User: The target is an HTH hxlR-type domain-containing protein from a bacterium, and the binder is a 63-residue minibinder. All effects discussed here come from computed interface scores and modelled structures, not from experiment.

Target sequence: MQQVPYVCGLAPAIDVISGKWKALLLWAIAEKPCRFGELKRAVPGITEKMLIQHLRELEADGIVHREVFHEIPPKVVYSATELGASLNKALEPLGAWGDAHITEISARRQRKASAISHGSESM

Starting binder sequence: MREVIKVGNFLLFIIQEPDGSFRVKKWVDTPNGEYEKTAEKIIKASSPEELKRKVEEIGREWQ

Predicted complex (target, then binder):
């Protein structure tokens, strides 16, 4: 059993939404109740396997609520819990930071990629 | 407070606002499998029992 040292809340909060798609899924689910297909369309490029896994993890962390309505056929609806909605709200300033700076960050990454092709001039 | 309730063929989504009021939204299933909001109303309730009663009235009204 490993003792956890004192840490600020940042690392565990980031861990909850870690990976490529969890933050985007939370953003979609916080706005409205969603079905599985709706979420898959909202996050292009995610596989069904990854979507299922992420929803399971978000549900286990108490971020997402999964409701099954027993009609014919059964309907499964995902929504953000109060905890999930509060996390989404806490992420808004981070999103704003990204909006303000991602163009420069992307440009820096592009310059690095070009430099790796060193010595390759169009001459 | 965030709650999803099924009423007939639509969903009610209830959210408590910062001022303590409750926003009730009607979400209807569409042929493309996406929920679409078709109505909303802000109500006040001073107890869980009053909230439940008012939400049930809205559910009946919006059918």
């Amino acid at each position: 059993m490993q003792q956890v040292p004192y840490v600020c809340g940042l690392a565990p909060a980031i861990d909850v939404i870690s990976g490529k798609w969890k933050a985007l899924l939370l953003w979609a689910i916080a706005e409205k109740p969603c079905r599985f297909g709706e979420l898959k369309r909202a996050v292009p490029g995610i596989t069904e396997k990854m979507l299922i896994q992420h929803l399971r993890e978000l549900e286990a962390d108490g971020i997402v609520h999964r409701e099954v309505f027993h009609e014919i056929p059964p309907k499964v609806v995902y929504s953000a819990t109060e905890l999930g909605a509060s996390l989404n709200k806490a992420l808004e300033p981070l999103g704003a930071w990204g909006d303000a700076h991602i163009t420069e960050i992307s440009a820096r990454r592009q310059r690095k990629a070009s430099a790796i092709s060193h010595g390759s001039e169009s001459m | 407070m965030r709650e999803v309730i099924k009423v007939g063929n639509f969903l009610l989504f209830i959210i408590q606002e910062p001022d303590g009021s409750f926003r009730v939204k009607k979400w209807v299933d569409t042929p493309n499998g996406e929920y679409e909001k078709t109505a909303e109303k802000i109500i006040k309730a001073s107890s869980p029992e009053e909230l439940k009663r008012k939400v049930e009235e809205i559910g009946r009204e919006w059918q």

The first design is M1S/R2F. In the starting binder, M1 makes a backbone hydrogen bond to target E82. The R2 side chain hydrogen-bonds to the backbone of target A30 and A80 and lies against E82 and A85. Does the M1S/R2F variant enhance binding of the binder to the target?

Model: No, it is predicted to reduce binding, so the starting binder remains the parent. The model gives no reliable placement for S1 or F2. Phenylalanine has neither the charge nor the hydrogen-bonding groups of arginine, which probably hurts beside E82, but the two substitutions can't be separated here.

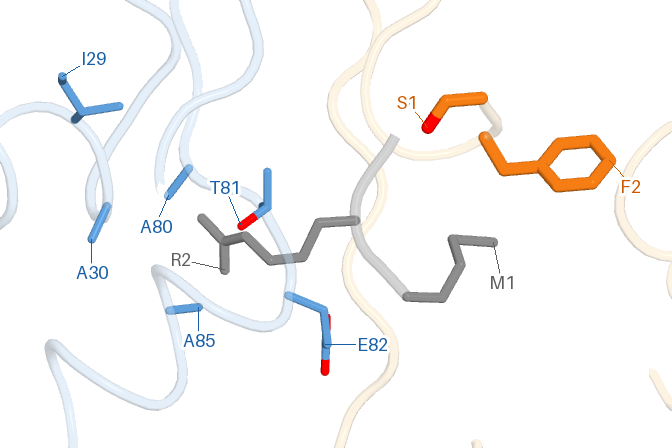
M1S/R2F laid onto the parent's pose, near target A30, A80, E82 and A85, with the old side chains gray, the new ones orange and the target's residues blue. The close-ups each come from a single predicted structure, whose polar contacts are dashed; some don't hold up in repeat predictions, and the text doesn't count them.

User: Next is N32Q/Y35L. N32 makes a backbone hydrogen bond to target R41. Y35 makes one to target K32, and its side chain contacts target R35 and V77. Does N32Q/Y35L improve complementarity at the interface with the target?

Model: Yes, binding is predicted to improve by a large margin, and this design becomes the parent. Q32 keeps the backbone bond to R41. L35 keeps the one to K32, adds another to E38, and now touches target P33 and C34 as well as R35 and V77. A greasy leucine plausibly suits P33 and V77, though the pair was changed together.

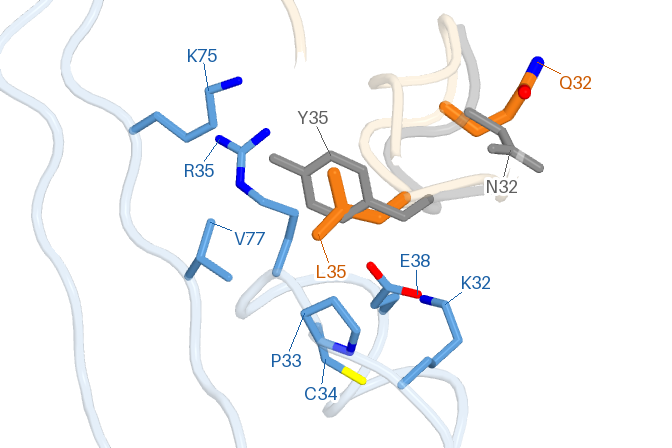
N32Q/Y35L near target P33, R35, E38, R41 and V77.

User: Now W27D. W27 rests against target K32 and P33. Is the W27D variant worse at binding the target than the parent?

Model: Yes, it is predicted to be far worse, and the parent stays. No trustworthy pose emerges for D27. The likely reason is that a small, charged side chain cannot replace the broad nonpolar surface that tryptophan offers P33.

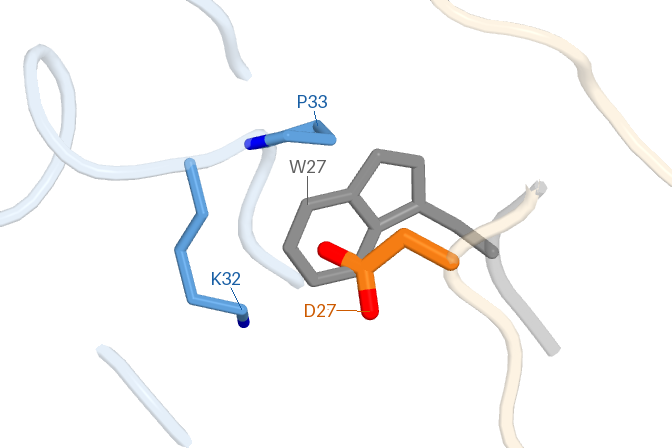
W27D laid onto the parent's pose, near target K32 and P33.

User: Consider R2I. In the current parent, the R2 side chain hydrogen-bonds to the backbone of target A80 and contacts A80, T81, E82 and A85, while its own backbone bonds to E82. Does the R2I variant enhance binding of the binder to the target?

Model: No, it is predicted to reduce binding sharply, so the parent is kept. I2 has no dependable modelled position. This is a single substitution, so the loss belongs to position 2: isoleucine can neither hydrogen-bond through its side chain nor offer a positive charge near E82.

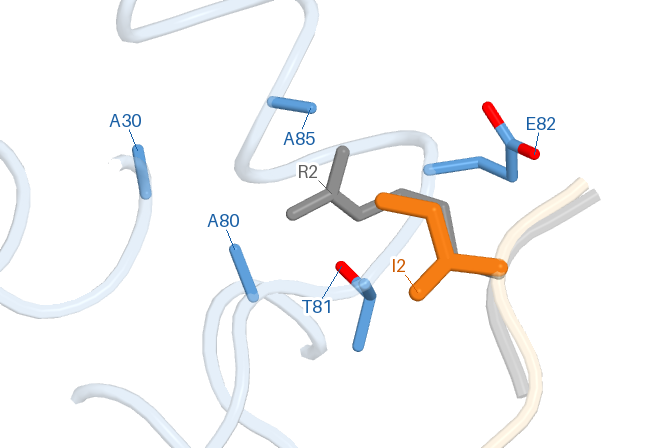
R2I laid onto the parent's pose, near target A80, T81, E82 and A85.

User: Then K6T/E34Q. K6 contacts target F69 and forms a salt bridge with target E71. E34 forms one with target R41 and also lies against E38, whose charge it shares. Does K6T/E34Q improve complementarity at the interface with the target?

Model: No, binding is predicted to worsen greatly, and the parent is unchanged. Neither new residue can be placed with confidence. Both substitutions replace a charged side chain with a neutral one, so two salt bridges become impossible, which may explain the drop. How much each contributes is unknown.

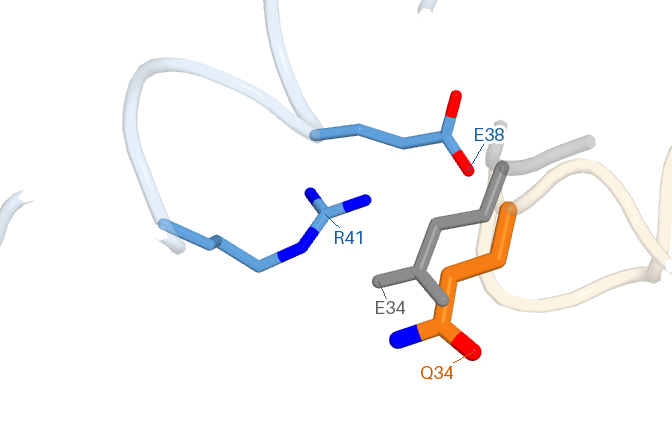
The E34Q half of K6T/E34Q, near target E38 and R41.

User: What about E34Y alone, replacing the same glutamate that pairs with target R41 and sits by E38? Is the E34Y variant worse at binding the target than the parent?

Model: Yes, it is predicted to be worse, and the parent stays. Y34 still touches E38, but the salt bridge to R41 is gone. G33 gains a backbone hydrogen bond to R41, while L35 loses its contact with V77. The missing negative charge opposite R41 is the probable cause.

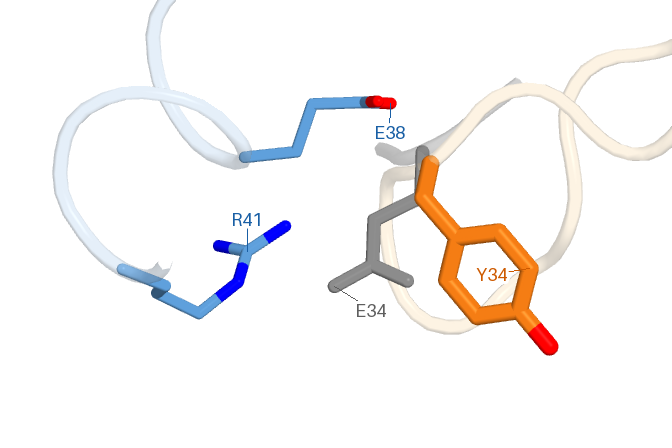
E34Y near target E38 and R41.

User: The next design is V4L/D29Q. V4 touches target F69, and D29 forms salt bridges with target R35 and K75. Does the V4L/D29Q variant enhance binding of the binder to the target?

Model: No, binding is predicted to be essentially unaltered, and the parent is retained. L4 reaches P33 and V77 as well as F69. Q29 keeps only a hydrogen bond to R35, and Q32 loses its backbone bond to R41. Extra nonpolar contact may offset the lost charge pairing, but the pair cannot show that.

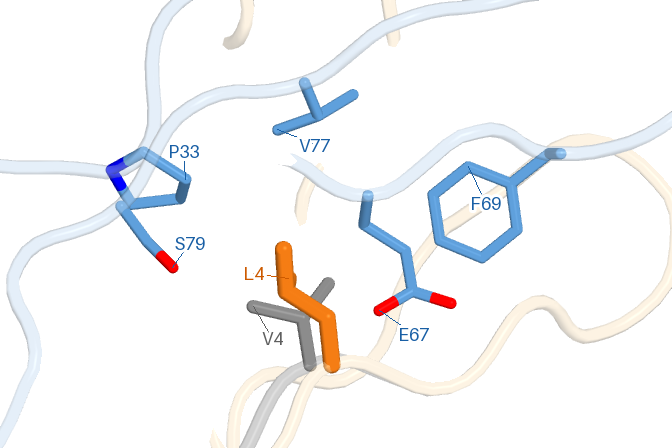
V4L/D29Q, showing position 4 near target P33, F69 and V77.

User: Now R2K/E34H. R2 still bonds to the A80 backbone and lies along target T81, E82 and A85, and E34 still pairs with target R41. Does R2K/E34H improve complementarity at the interface with the target?

Model: No, binding is predicted to worsen greatly, so the parent stays. The model settles on no firm position for K2 or H34. Histidine lacks glutamate's negative charge, which likely costs the pairing with R41. Lysine keeps a positive charge, so its share of the loss is unclear.

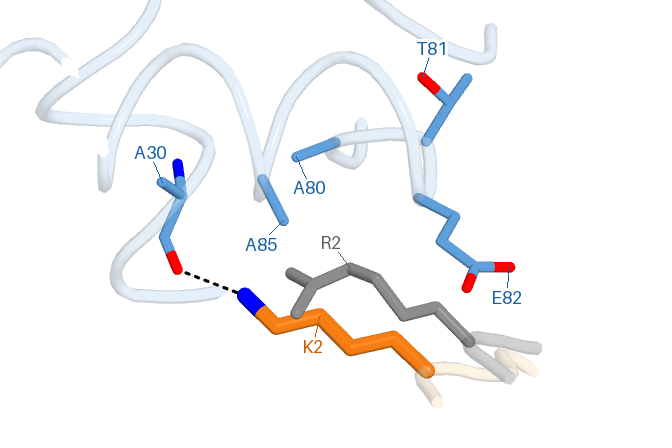
The R2K half of R2K/E34H, near target A80, T81, E82 and A85.

User: Take L35S. L35 makes backbone hydrogen bonds to target K32 and E38, and its side chain covers P33, C34, R35 and V77. Is the L35S variant worse at binding the target than the parent?

Model: Yes, it is predicted to be worse, and the parent is kept. S35 retains both backbone bonds and adds side-chain hydrogen bonds to K32 and E38, yet its contacts with P33, C34, R35 and V77 vanish. The new polar bonds apparently don't repay the lost nonpolar surface.

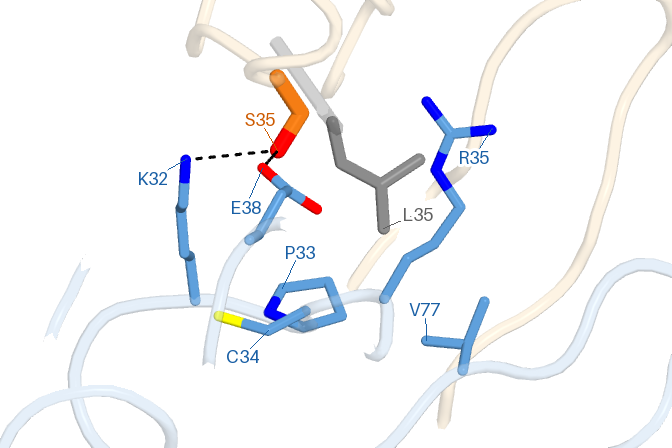
L35S near target K32, P33, E38 and V77.

User: Next, F13N/E34D. F13 contacts target P33 and S79, and E34 pairs with target R41 beside E38. Does the F13N/E34D variant enhance binding of the binder to the target?

Model: Yes, it is predicted to enhance binding, and it becomes the new parent. N13 still touches P33 but not S79. D34 keeps the salt bridge to R41 and the contact with E38, and V4 now reaches P33. Aspartate preserves the negative charge that R41 seems to favor, but the contacts don't show why the pair gains.

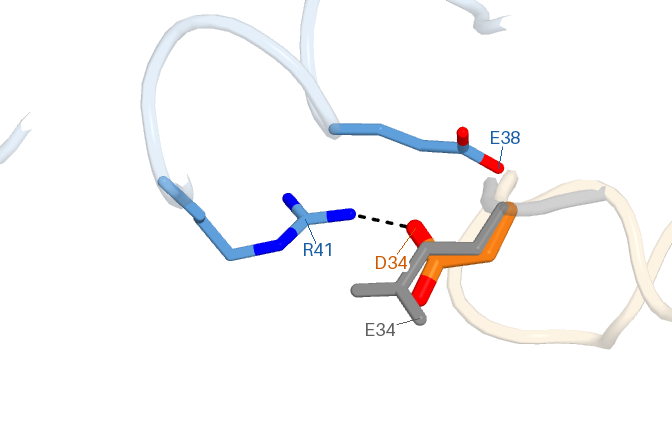
F13N/E34D, showing position 34 near target E38 and R41.

User: From this parent, try R2K/L11F. R2 hydrogen-bonds to the A80 backbone and contacts target E82 and A85. L11 lies against target F69 and V77. Does R2K/L11F improve complementarity at the interface with the target?

Model: No, binding is predicted to worsen greatly, and the parent stays. F11 keeps both of leucine's contacts, and V4 gains V77, but K2 holds no lasting contact with the target. Losing arginine's larger, multiply hydrogen-bonding head group may be the main cost, although L11F could also contribute.

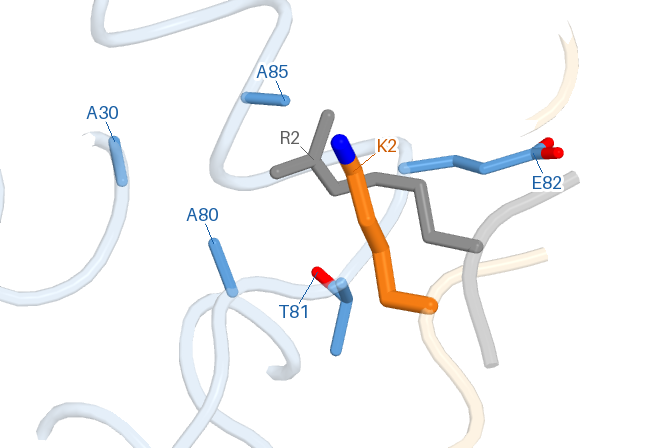
The R2K half of R2K/L11F, near target A80, E82 and A85.

User: Now V4F/D34K. V4 touches target P33, while D34 pairs with target R41 and lies by E38. Is the V4F/D34K variant worse at binding the target than the parent?

Model: Yes, it is predicted to be far worse, so the parent is retained. F4 gains contact with F69 and S79 beyond P33, and K34 still touches E38. However, the salt bridge to R41 is lost, as are R2's bonds to A80 and E82. Putting a positive charge near R41 is a likely problem, but F4 may share the blame.

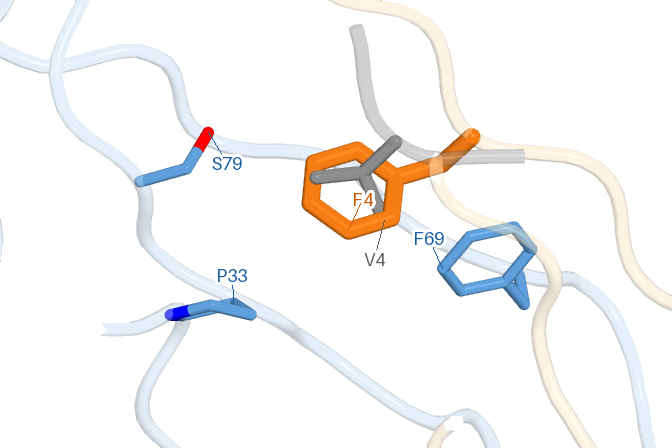
V4F/D34K, showing position 4 near target P33, F69 and S79.

User: What of N13E/Q32N? N13 touches target P33, and Q32 has only a marginal contact with target R41. Does the N13E/Q32N variant enhance binding of the binder to the target?

Model: No, it is predicted to reduce binding, and the parent stays. E13 still touches P33 and N32 remains marginal at R41, while R2 loses its hydrogen bond to the A80 backbone. A charged side chain gains little from nonpolar proline, but these contacts don't clearly explain the result.

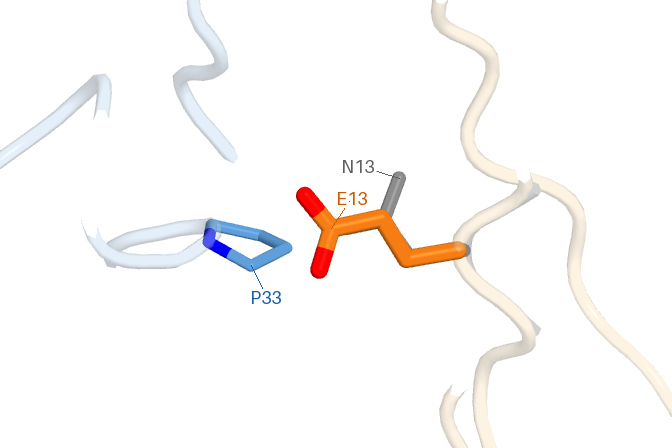
N13E/Q32N, showing position 13 near target P33.

User: Then V4A/Q32N, again changing the valine at target P33 and the glutamine near target R41. Does V4A/Q32N improve complementarity at the interface with the target?

Model: No, binding is predicted to worsen greatly, and the parent is unchanged. N32 gains a backbone hydrogen bond to R41, but A4 keeps no stable contact with the target. Alanine is probably too small to fill valine's place.

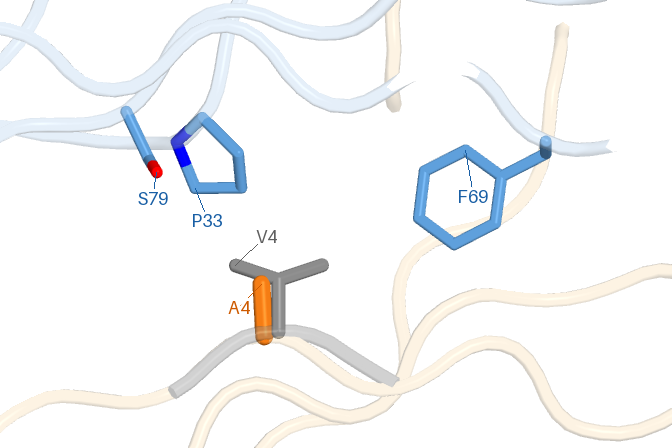
V4A/Q32N, showing position 4 near target P33, F69 and S79.

User: Consider L11M, where L11 contacts target F69 and V77. Is the L11M variant worse at binding the target than the parent?

Model: Yes, it is predicted to be worse, so the parent stays. M11 touches the same two residues, so the contacts don't explain the loss. Methionine's greater flexibility is one possible factor.

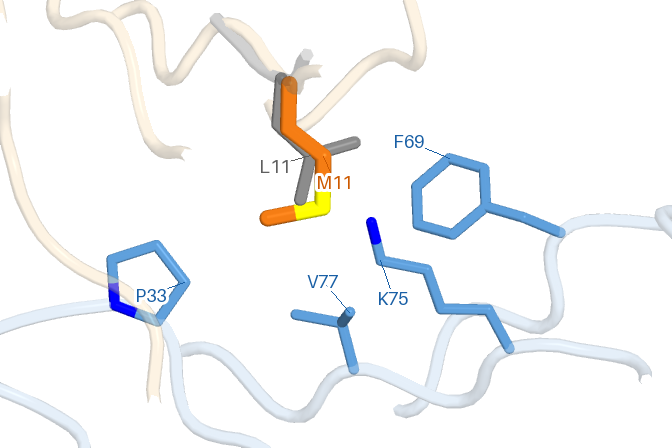
L11M near target F69 and V77.

User: And W27F, where W27 lies against target K32 and P33? Does the W27F variant enhance binding of the binder to the target?

Model: Yes, it is predicted to enhance binding, and it becomes the parent. F27 keeps both contacts. Phenylalanine preserves an aromatic, nonpolar face in a smaller side chain, though the contacts alone don't reveal why it surpasses tryptophan.

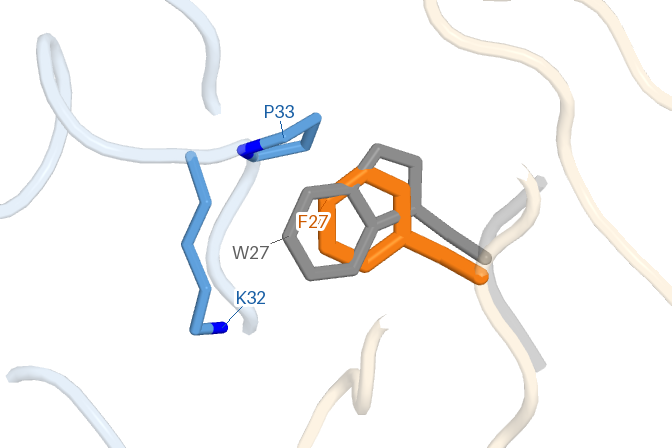
W27F near target K32 and P33.

User: Which design is best overall?

Model: This last one, carrying F13N, W27F, N32Q, E34D and Y35L. It is predicted to bind far better than the starting binder, with a confidently modelled interface.

Final binder sequence: MREVIKVGNFLLNIIQEPDGSFRVKKFVDTPQGDLEKTAEKIIKASSPEELKRKVEEIGREWQ

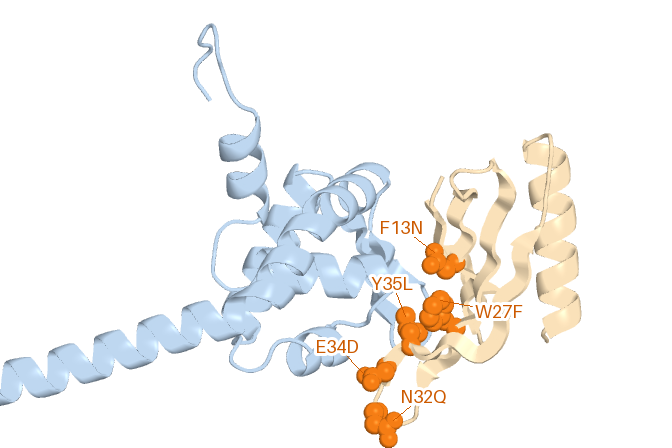
The whole final complex, target pale blue and binder pale orange, with the side chains that differ from the start as orange spheres.

User: So what does this target want from a binder?

Model: The predictions favor a nonpolar center with charged contacts around it. Near target P33, F69 and V77, they favor leucine at 11 and 35 and a mid-sized nonpolar residue at 4. Serine at 35 and methionine at 11 each fare worse alone. At 4, leucine is tolerated alongside D29Q, while alanine and phenylalanine appear only in pairs that do much worse. Position 27 wants an aromatic side chain against K32 and P33, with phenylalanine ahead of tryptophan and aspartate strongly disfavored.

Among the charged positions, arginine at 2 looks hardest to replace: isoleucine fails alone, and phenylalanine and lysine fail in pairs. Position 34 wants a negative charge facing R41, despite nearby E38. Tyrosine is worse there alone, and the pairs containing glutamine, histidine or lysine are much worse. K6 faces E71 and seems worth keeping, but it was changed only together with E34. D29 meets R35 and K75, yet its one paired replacement is neutral, so its importance is unsettled.

Asparagine at 13 and glutamine at 32 belong to improved pairs, so their own value is unproven. Above all, the predictions advise against removing charge at 2 or 34, or putting small or polar side chains where the nonpolar center needs cover.